# A nanobody against a bacterial lipoprotein

A surface rich in glycine, threonine and serine gives a binder few large side chains to grip. That is the problem on this bacterial lipoprotein, where the site spans several strands and their neighboring loops. Aspartates, a histidine and prolines vary the chemistry, but much of what is on offer is backbone and small polar groups, which must give up water to meet a partner.

Target sequence: MKKLFLLLLTAFIFIGCSSDDDTIYDFIGTWSGTYEGSDKGDFNFVVASDGKLTGTMHSTVKDENYVITGNVTDTGDLTGVIGTPSDGDFHGTLTREDKKGTGGWTNSVPTPTRAGTWTGAKNKQ

Starting nanobody: QVQLQESGGGLVQAGGSLRLSCAASGSISSDYVVTWYRQAPGKQREWVATMVDAEKKYYASSVEGRFTLSRDNAKNTVYLQMNSLKPEDTAVYYCNLRQGRSSYWGQGTQVTVSS

Predicted complex (target, then binder):
């Protein structure tokens, strides 16, 4: 990851392209979308400048909210949990070019364990 | 209390196929969920596929249509059939078994896809 950051920083000194001193900048902000599978609903999360992710999933089946926390790397790799690490996972990839995200999730609270996919996009600022 | 062993990795040419196995032993309940992850050198671990049961199977968009999950209940084994392999599928593949609030990991099996 740091190699890509250094290469991007060097490449943009002369051209003045978008900020490449921290490629996480393209992912910073609010994201939202939907999830589906053995449960379904919508979600939103915020990616902070340090890559930390916080958000909420809302189940339209159960009419319940679940907390999402995690981290996004400068290459868009998303690693997170639903609730606590023993409760579930929320993971995927954010794409810089189209500002979209996709991934998977699991949630074992309550049993039986539910799972599925999610899709989302970066909200307009 | 649960041990997982991945197997079936190896070297294969692009376009080829491999079948990975995730065999579980120990105190196994009937409602376990198996998730496959993969990790390429220098990258974060990536979700591949999740099998809740024979009917509820979910795949990452990068592998959907090429990878297929199946399960042998008598052997407590979940299979990942990987077809139409690409060089970007090269990684160590890990299985994770979730049983209630407990989670167990295998040691991984290497898959290498040459161009």
């Amino acid at each position: 990851m740091k190699k890509l950051f250094l290469l991007l920083l060097t490449a943009f000194i002369f051209i003045g392209c978008s900020s490449d001193d921290d490629t996480i900048y393209d992912f910073i902000g609010t994201w939202s979308g939907t999830y589906e599978g053995s449960d379904k609903g919508d979600f939103n999360f915020v990616v902070a400048s340090d890559g930390k992710l916080t958000g909420t999933m809302h189940s339209t089946v159960k009419d319940e909210n679940y907390v999402i926390t995690g981290n996004v790397t400068d290459t868009g790799d998303l690693t997170g949990v639903i609730g606590t690490p023993s409760d579930g996972d929320f993971h995927g990839t954010l794409t810089r070019e189209d500002k979209k995200g996709t991934g998977g999730w699991t949630n074992s609270v309550p049993t039986p364990t539910r799972a599925g996919t999610w899709t989302g996009a970066k909200n307009k600022q | 209390q649960v041990q997982l062993q991945e197997s079936g990795g190896g070297l294969v040419q692009a376009g080829g196929s491999l079948r990975l196995s995730c065999a579980a032993s120990g105190s196994i309940s009937s409602d376990y969920v198996v998730t496959w992850y993969r990790q390429a050198p220098g990258k974060q671990r990536e979700w591949v596929a999740t099998m809740v049961d024979a009917e509820k199977k979910y795949y990452a968009s990068s592998v959907e249509g090429r990878f297929t999950l199946s399960r042998d209940n008598a052997k407590n084994t979940v299979y990942l059939q990987m077809n139409s392999l690409k060089p970007e599928d090269t990684a160590v593949y890990y299985c994770n078994l979730r049983q209630g609030r407990s989670s167990y990991w295998g040691q991984g099996t290497q898959v290498t896809v040459s161009s």

Residues are numbered sequentially along each chain, without an antibody numbering scheme. All structures and outcomes here are computed rather than measured, so the predicted effects on binding may be mistaken.

At the outset, the nanobody's framework residues Y37, Q44 and W47 lie against the target's strands. Its binding loops, CDR1 to CDR3, contribute V33, Y58, R98 and R101. Each candidate makes one mutation in the working design, the best sequence up to that point, and is compared with it.

## R98D

R98D, in CDR3, ranks far worse than the starting design. The arginine forms a salt bridge with the target's D89 and a hydrogen bond to the backbone of target S86. With aspartate, the nanobody cannot be placed reliably on the target. A likely reason is that the shorter, negative side chain gives up both interactions and brings like charges together.

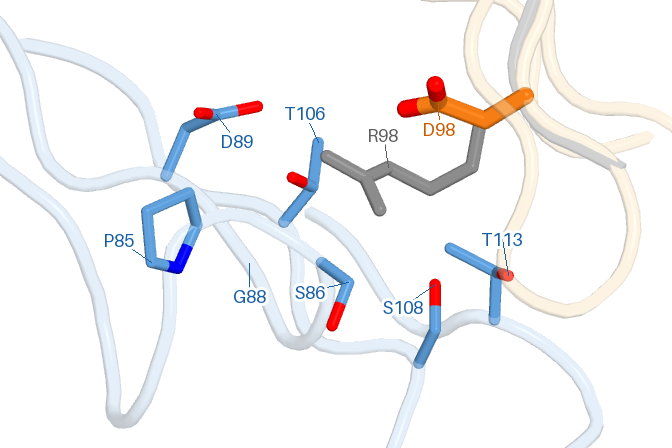
R98D overlaid on the earlier pose near target S86, G88 and D89, with the old side chain gray, the new one orange and target residues blue. Dashes in these pictures mark polar contacts in a single prediction; the description keeps to bonds found in a majority of the models.

## R101N

The candidate carrying R101N ranks worse. This CDR3 arginine rests against target S86, hydrogen-bonds to it and pairs with the charge of D87. Asparagine only grazes the target's D87, S108 and V109, although the binder's R98 picks up contact with G88. A neutral amide probably lacks the reach and charge to stand in for arginine.

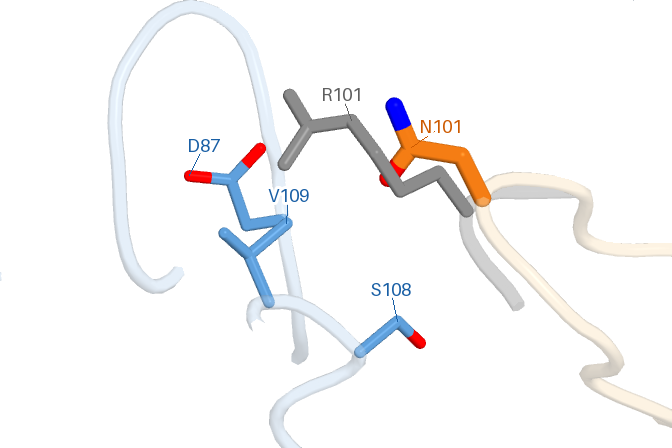
R101N with target D87, S108 and V109, the old binder overlaid on the new pose.

## Y58F

With Y58F in CDR2, the design ranks worse. Tyrosine lies over target G37, A115 and G116 and hydrogen-bonds to the backbone of S38. Phenylalanine, which lacks the hydroxyl, sits against G103, G104 and T117 instead. The binder's Q44 also loses target D77, and its W47 loses T117. The hydroxyl may therefore help fix where the ring, and the rest of the binder, settles.

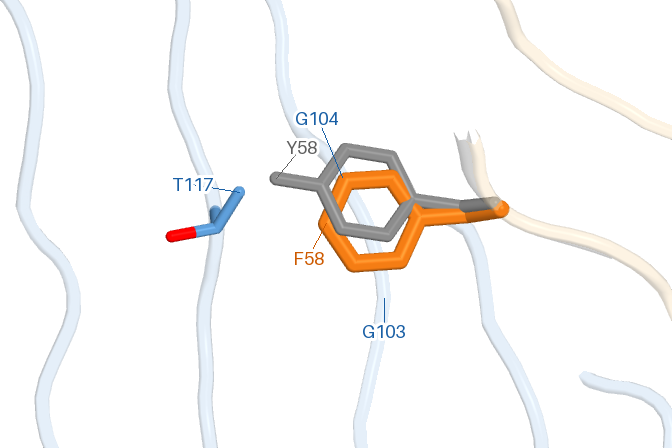
Y58F with target G103, G104 and T117, the old binder overlaid on the new pose.

## R98F

R98F ranks far worse, and the prediction yields no dependable binding arrangement. Phenylalanine is large, but it can neither pair with target D89 nor donate a hydrogen bond to the S86 backbone. Since it carries no charge, repulsion cannot be the whole story at this position. Losing arginine's own interactions seems to be enough.

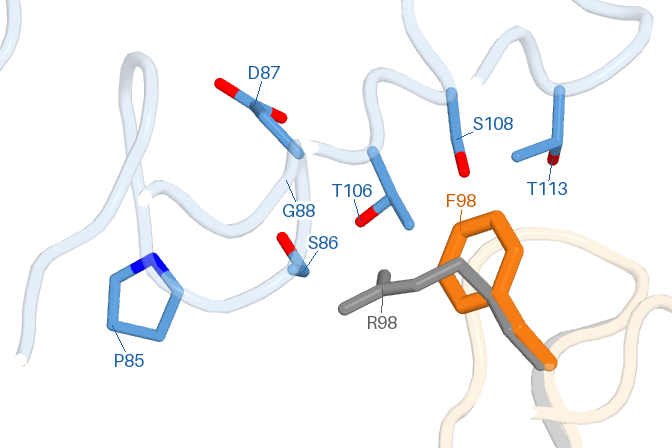
R98F overlaid on the earlier pose, near target P85, S86, D87 and G88.

## A54E

A54E ranks better and becomes the working design. Neither alanine nor glutamate at this CDR2 position keeps a consistent contact with the target, and the only contact change is that the binder's W47 loses its packing against target H91. The contacts do not explain the gain.

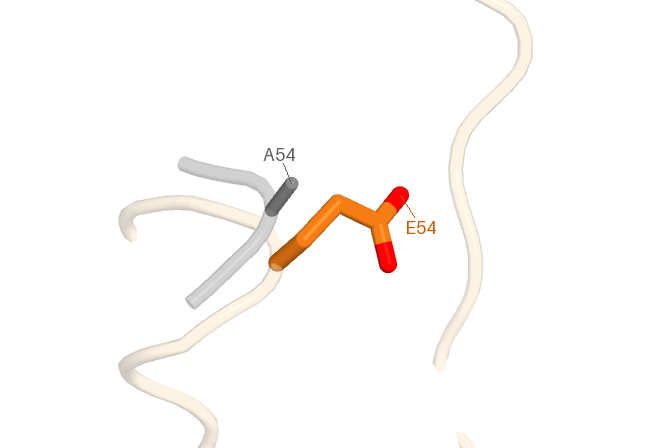
A54E, with no target residue close enough to draw.

## S30D

Adding S30D in CDR1 gives a candidate that ranks worse, so serine stays. Neither side chain engages the target persistently, which leaves the cause unclear. Taken with A54E, the result warns against assuming that extra negative charge away from the interface has a uniform effect.

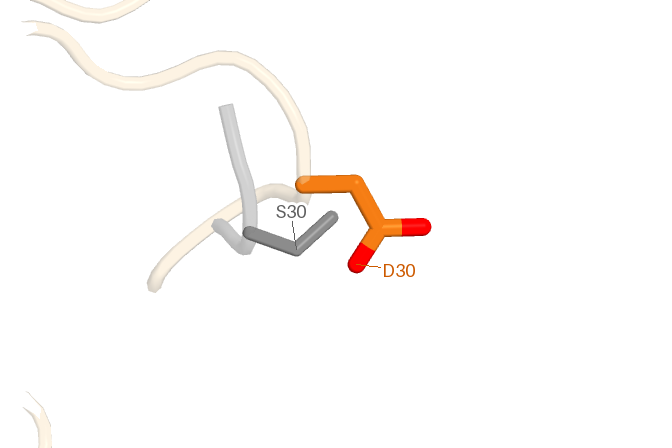
S30D, with no target residue near enough to show.

## R98D on the A54E background

In this setting R98D ranks far worse, again without a trustworthy pose. The arginine here hydrogen-bonds to the backbone of target P85 and S86, lies against G88 and keeps its salt bridge to D89. Aspartate's side chain normally accepts hydrogen bonds and is ill suited to replacing a donor. A54E does not make the substitution tolerable.

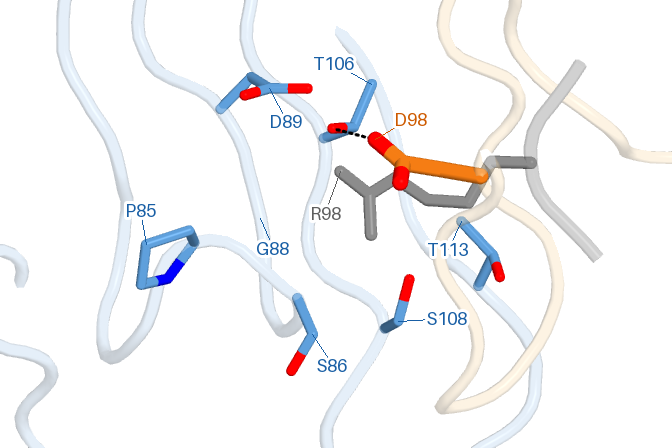
R98D near target P85, S86, G88 and D89.

## V34M

The CDR1 mutation V34M ranks far better and joins A54E in the working design. Neither valine nor methionine holds a contact with the target, so the changes appear elsewhere. The binder's D31 now rests against target P112 and hydrogen-bonds to both the side chain and backbone of T113. Meanwhile, its R98 loses the backbone bonds to P85 and S86, and its R101 loses the bond to S86.

This position usually points into a nanobody's core. Methionine may repack that core and shift CDR1 toward the target, though this mechanism is an inference.

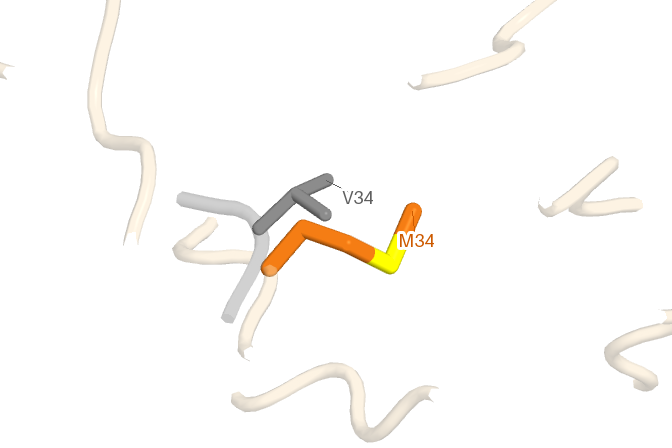
V34M, with no target residue within drawing range.

## T35D

T35D, the next position along CDR1, ranks far worse. Threonine only brushes target H91 and T106, yet with aspartate no reliable complex emerges. One plausible explanation is that a carboxylate is costly to shield from water here, particularly with target D89 nearby. A residue with little contact can still be hard to replace.

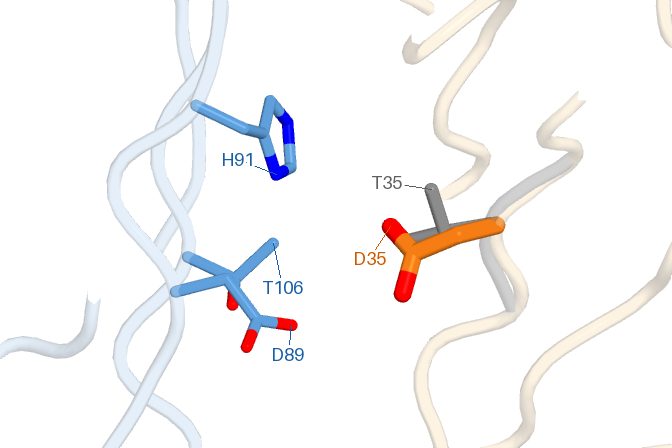
T35D overlaid on the earlier pose, near target D89, H91 and T106.

## G100N

Introducing G100N into CDR3 yields a candidate that ranks far worse. Glycine's backbone hydrogen-bonds to both the backbone and side chain of target S108. Asparagine keeps only the bond to the side chain, and the binder's D31 loses its hydrogen bonds and packing with T113. Glycine may permit a close approach or a backbone shape that asparagine does not.

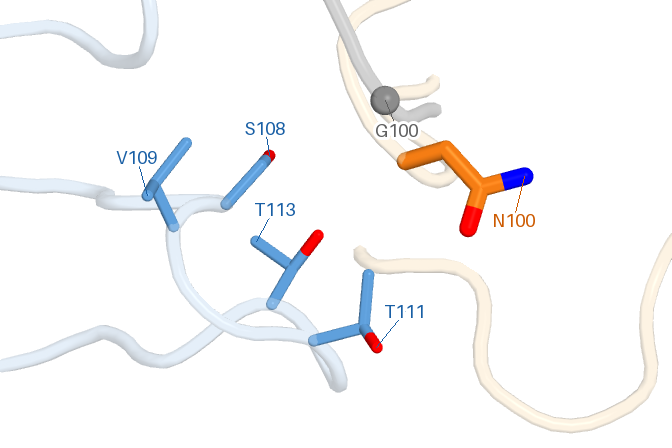
G100N beside target S108, V109, T111 and T113.

## G100S

G100S also ranks far worse. The backbone-to-backbone bond with target S108 again disappears while the bond to its side chain survives. The binder's D31 loses part of its hold on T113, and its V33 loses T106. Serine is small, which suggests that the difficulty lies in having a side chain here at all.

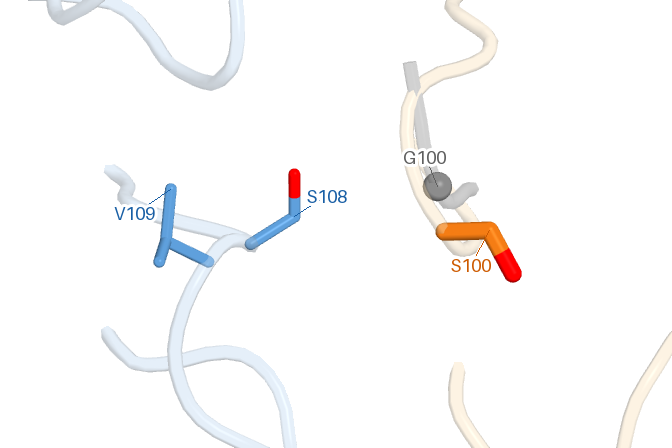
G100S beside target S108 and V109.

## R98Y

For R98Y, the result is a design that ranks far worse and has no credible pose. In the working design, arginine hydrogen-bonds to target S86, lies along G88 and D89, and forms the salt bridge with D89. Tyrosine offers a hydrogen-bond donor, but on a rigid, uncharged ring. Every replacement tried here lacks both positive charge and flexible reach, so either or both may matter.

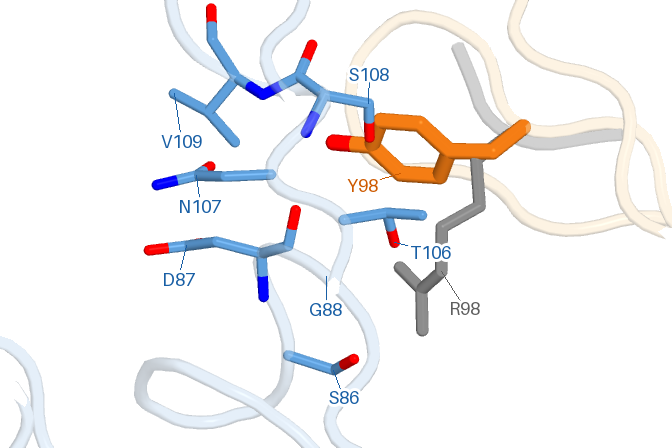
R98Y overlaid on the earlier pose, near target S86, D87, G88 and S108.

## R101T

R101T ranks far worse. Arginine now pairs with target D87 and leans on V109, whereas threonine makes only glancing contact with these and S86. The binder's R98 gains contacts with the S86 backbone, D87 and S108, but its V33, Y37 and W47 lose interactions with T106, D89 and G103, respectively. As with asparagine, a short neutral residue appears unable to replace the salt bridge.

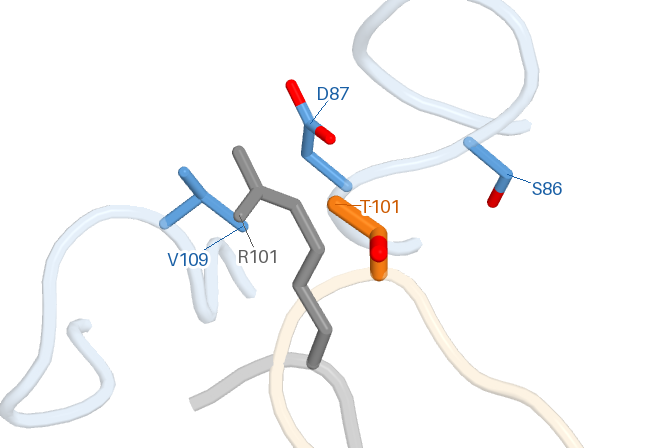
R101T with target S86, D87 and V109.

## Q99R

The Q99R candidate ranks far worse. This CDR3 glutamine lightly touches target S108, and arginine finds no lasting partner. The binder's R98 regains its bond to the S86 backbone, but its D31 loses contact with P112 and its hydrogen bonds to T113. Arginine may disturb how CDR3 and CDR1 sit together. Near an acidic patch, positive charge apparently still needs the proper placement.

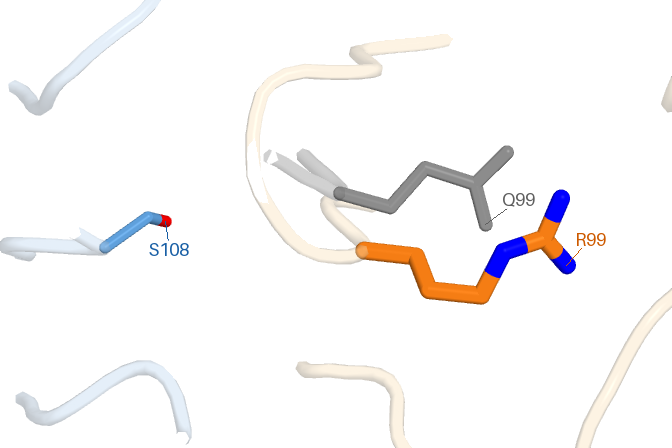
Q99R near target S108.

## G100Q

With G100Q, the design ranks far worse. Glutamine reaches target T111, and the binder's R101 adds packing against D87, but the backbone-to-backbone bond with S108 is lost once more. The binder's V33 also loses T106, while its Y37 and Y58 lose hydrogen bonds to D89 and the A115 backbone. That backbone pairing with S108 is missing after every substitution at this position, making its loss a plausible common cause.

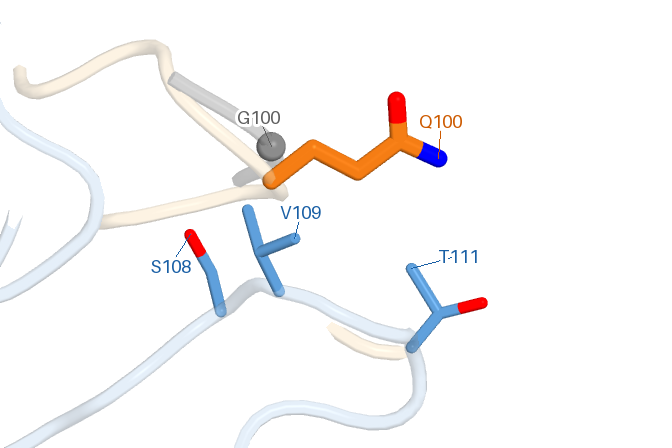
G100Q beside target S108, V109 and T111.

## V52I

V52I, in CDR2, ranks better and is carried forward. Valine just skims target T113 and A115, while isoleucine fits against T113, R114 and A115. Its extra carbon probably fills a small gap, adding nonpolar contact while preserving valine's branched shape.

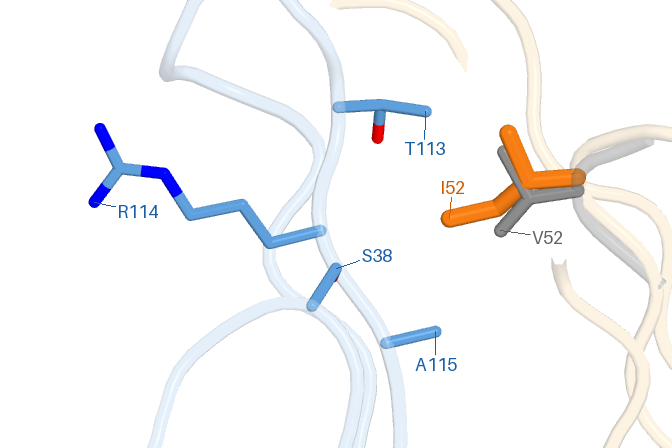
V52I with target S38, T113, R114 and A115.

## The final design

The best design overall is V34M+V52I+A54E. It ranks far better than the start, and its interface is predicted with confidence.

Final nanobody: QVQLQESGGGLVQAGGSLRLSCAASGSISSDYVMTWYRQAPGKQREWVATMIDEEKKYYASSVEGRFTLSRDNAKNTVYLQMNSLKPEDTAVYYCNLRQGRSSYWGQGTQVTVSS

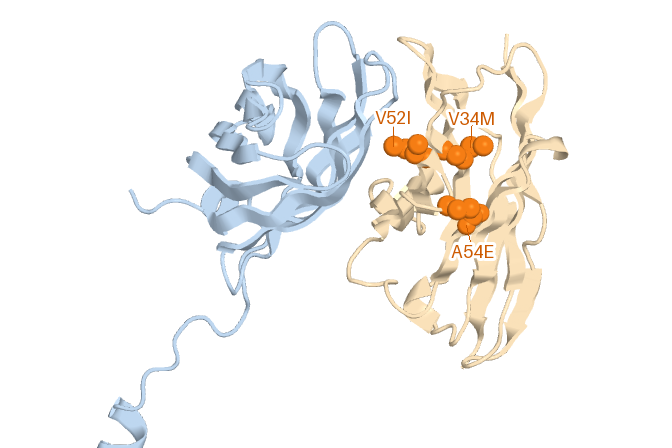
The whole final complex, with the target pale blue, the binder pale orange and the side chains of V34M, V52I and A54E as orange spheres.

## What this target wants from a binder

The predictions favor long, positive side chains facing the target's aspartates, with binder R98 at D89 and R101 at D87. Between them they favor G100, whose backbone pairs with target S108. In CDR2, they prefer tyrosine at 58, bonding to the backbone of target S38 and A115, and isoleucine at 52, against target T113 to A115.

They also favor methionine at binder position 34, which accompanies D31's contacts with target P112 and T113, and glutamate at 54, for reasons that remain unexplained. The binder's V33, Y37, Q44, W47 and K56 complete the modelled interface, with the aromatic Y37 and W47 meeting target H91. None of these was mutated, nor was D31, so their preferences are untested.

The predictions disfavor acidic or aromatic residues at binder position 98, short neutral ones at 101, any of the side chains tried at 100, phenylalanine at 58, arginine at 99, and aspartate at 30 or 35. Overall, they favor keeping the charge pairs and backbone hydrogen bonds intact while refining the fit around them with modest nonpolar changes.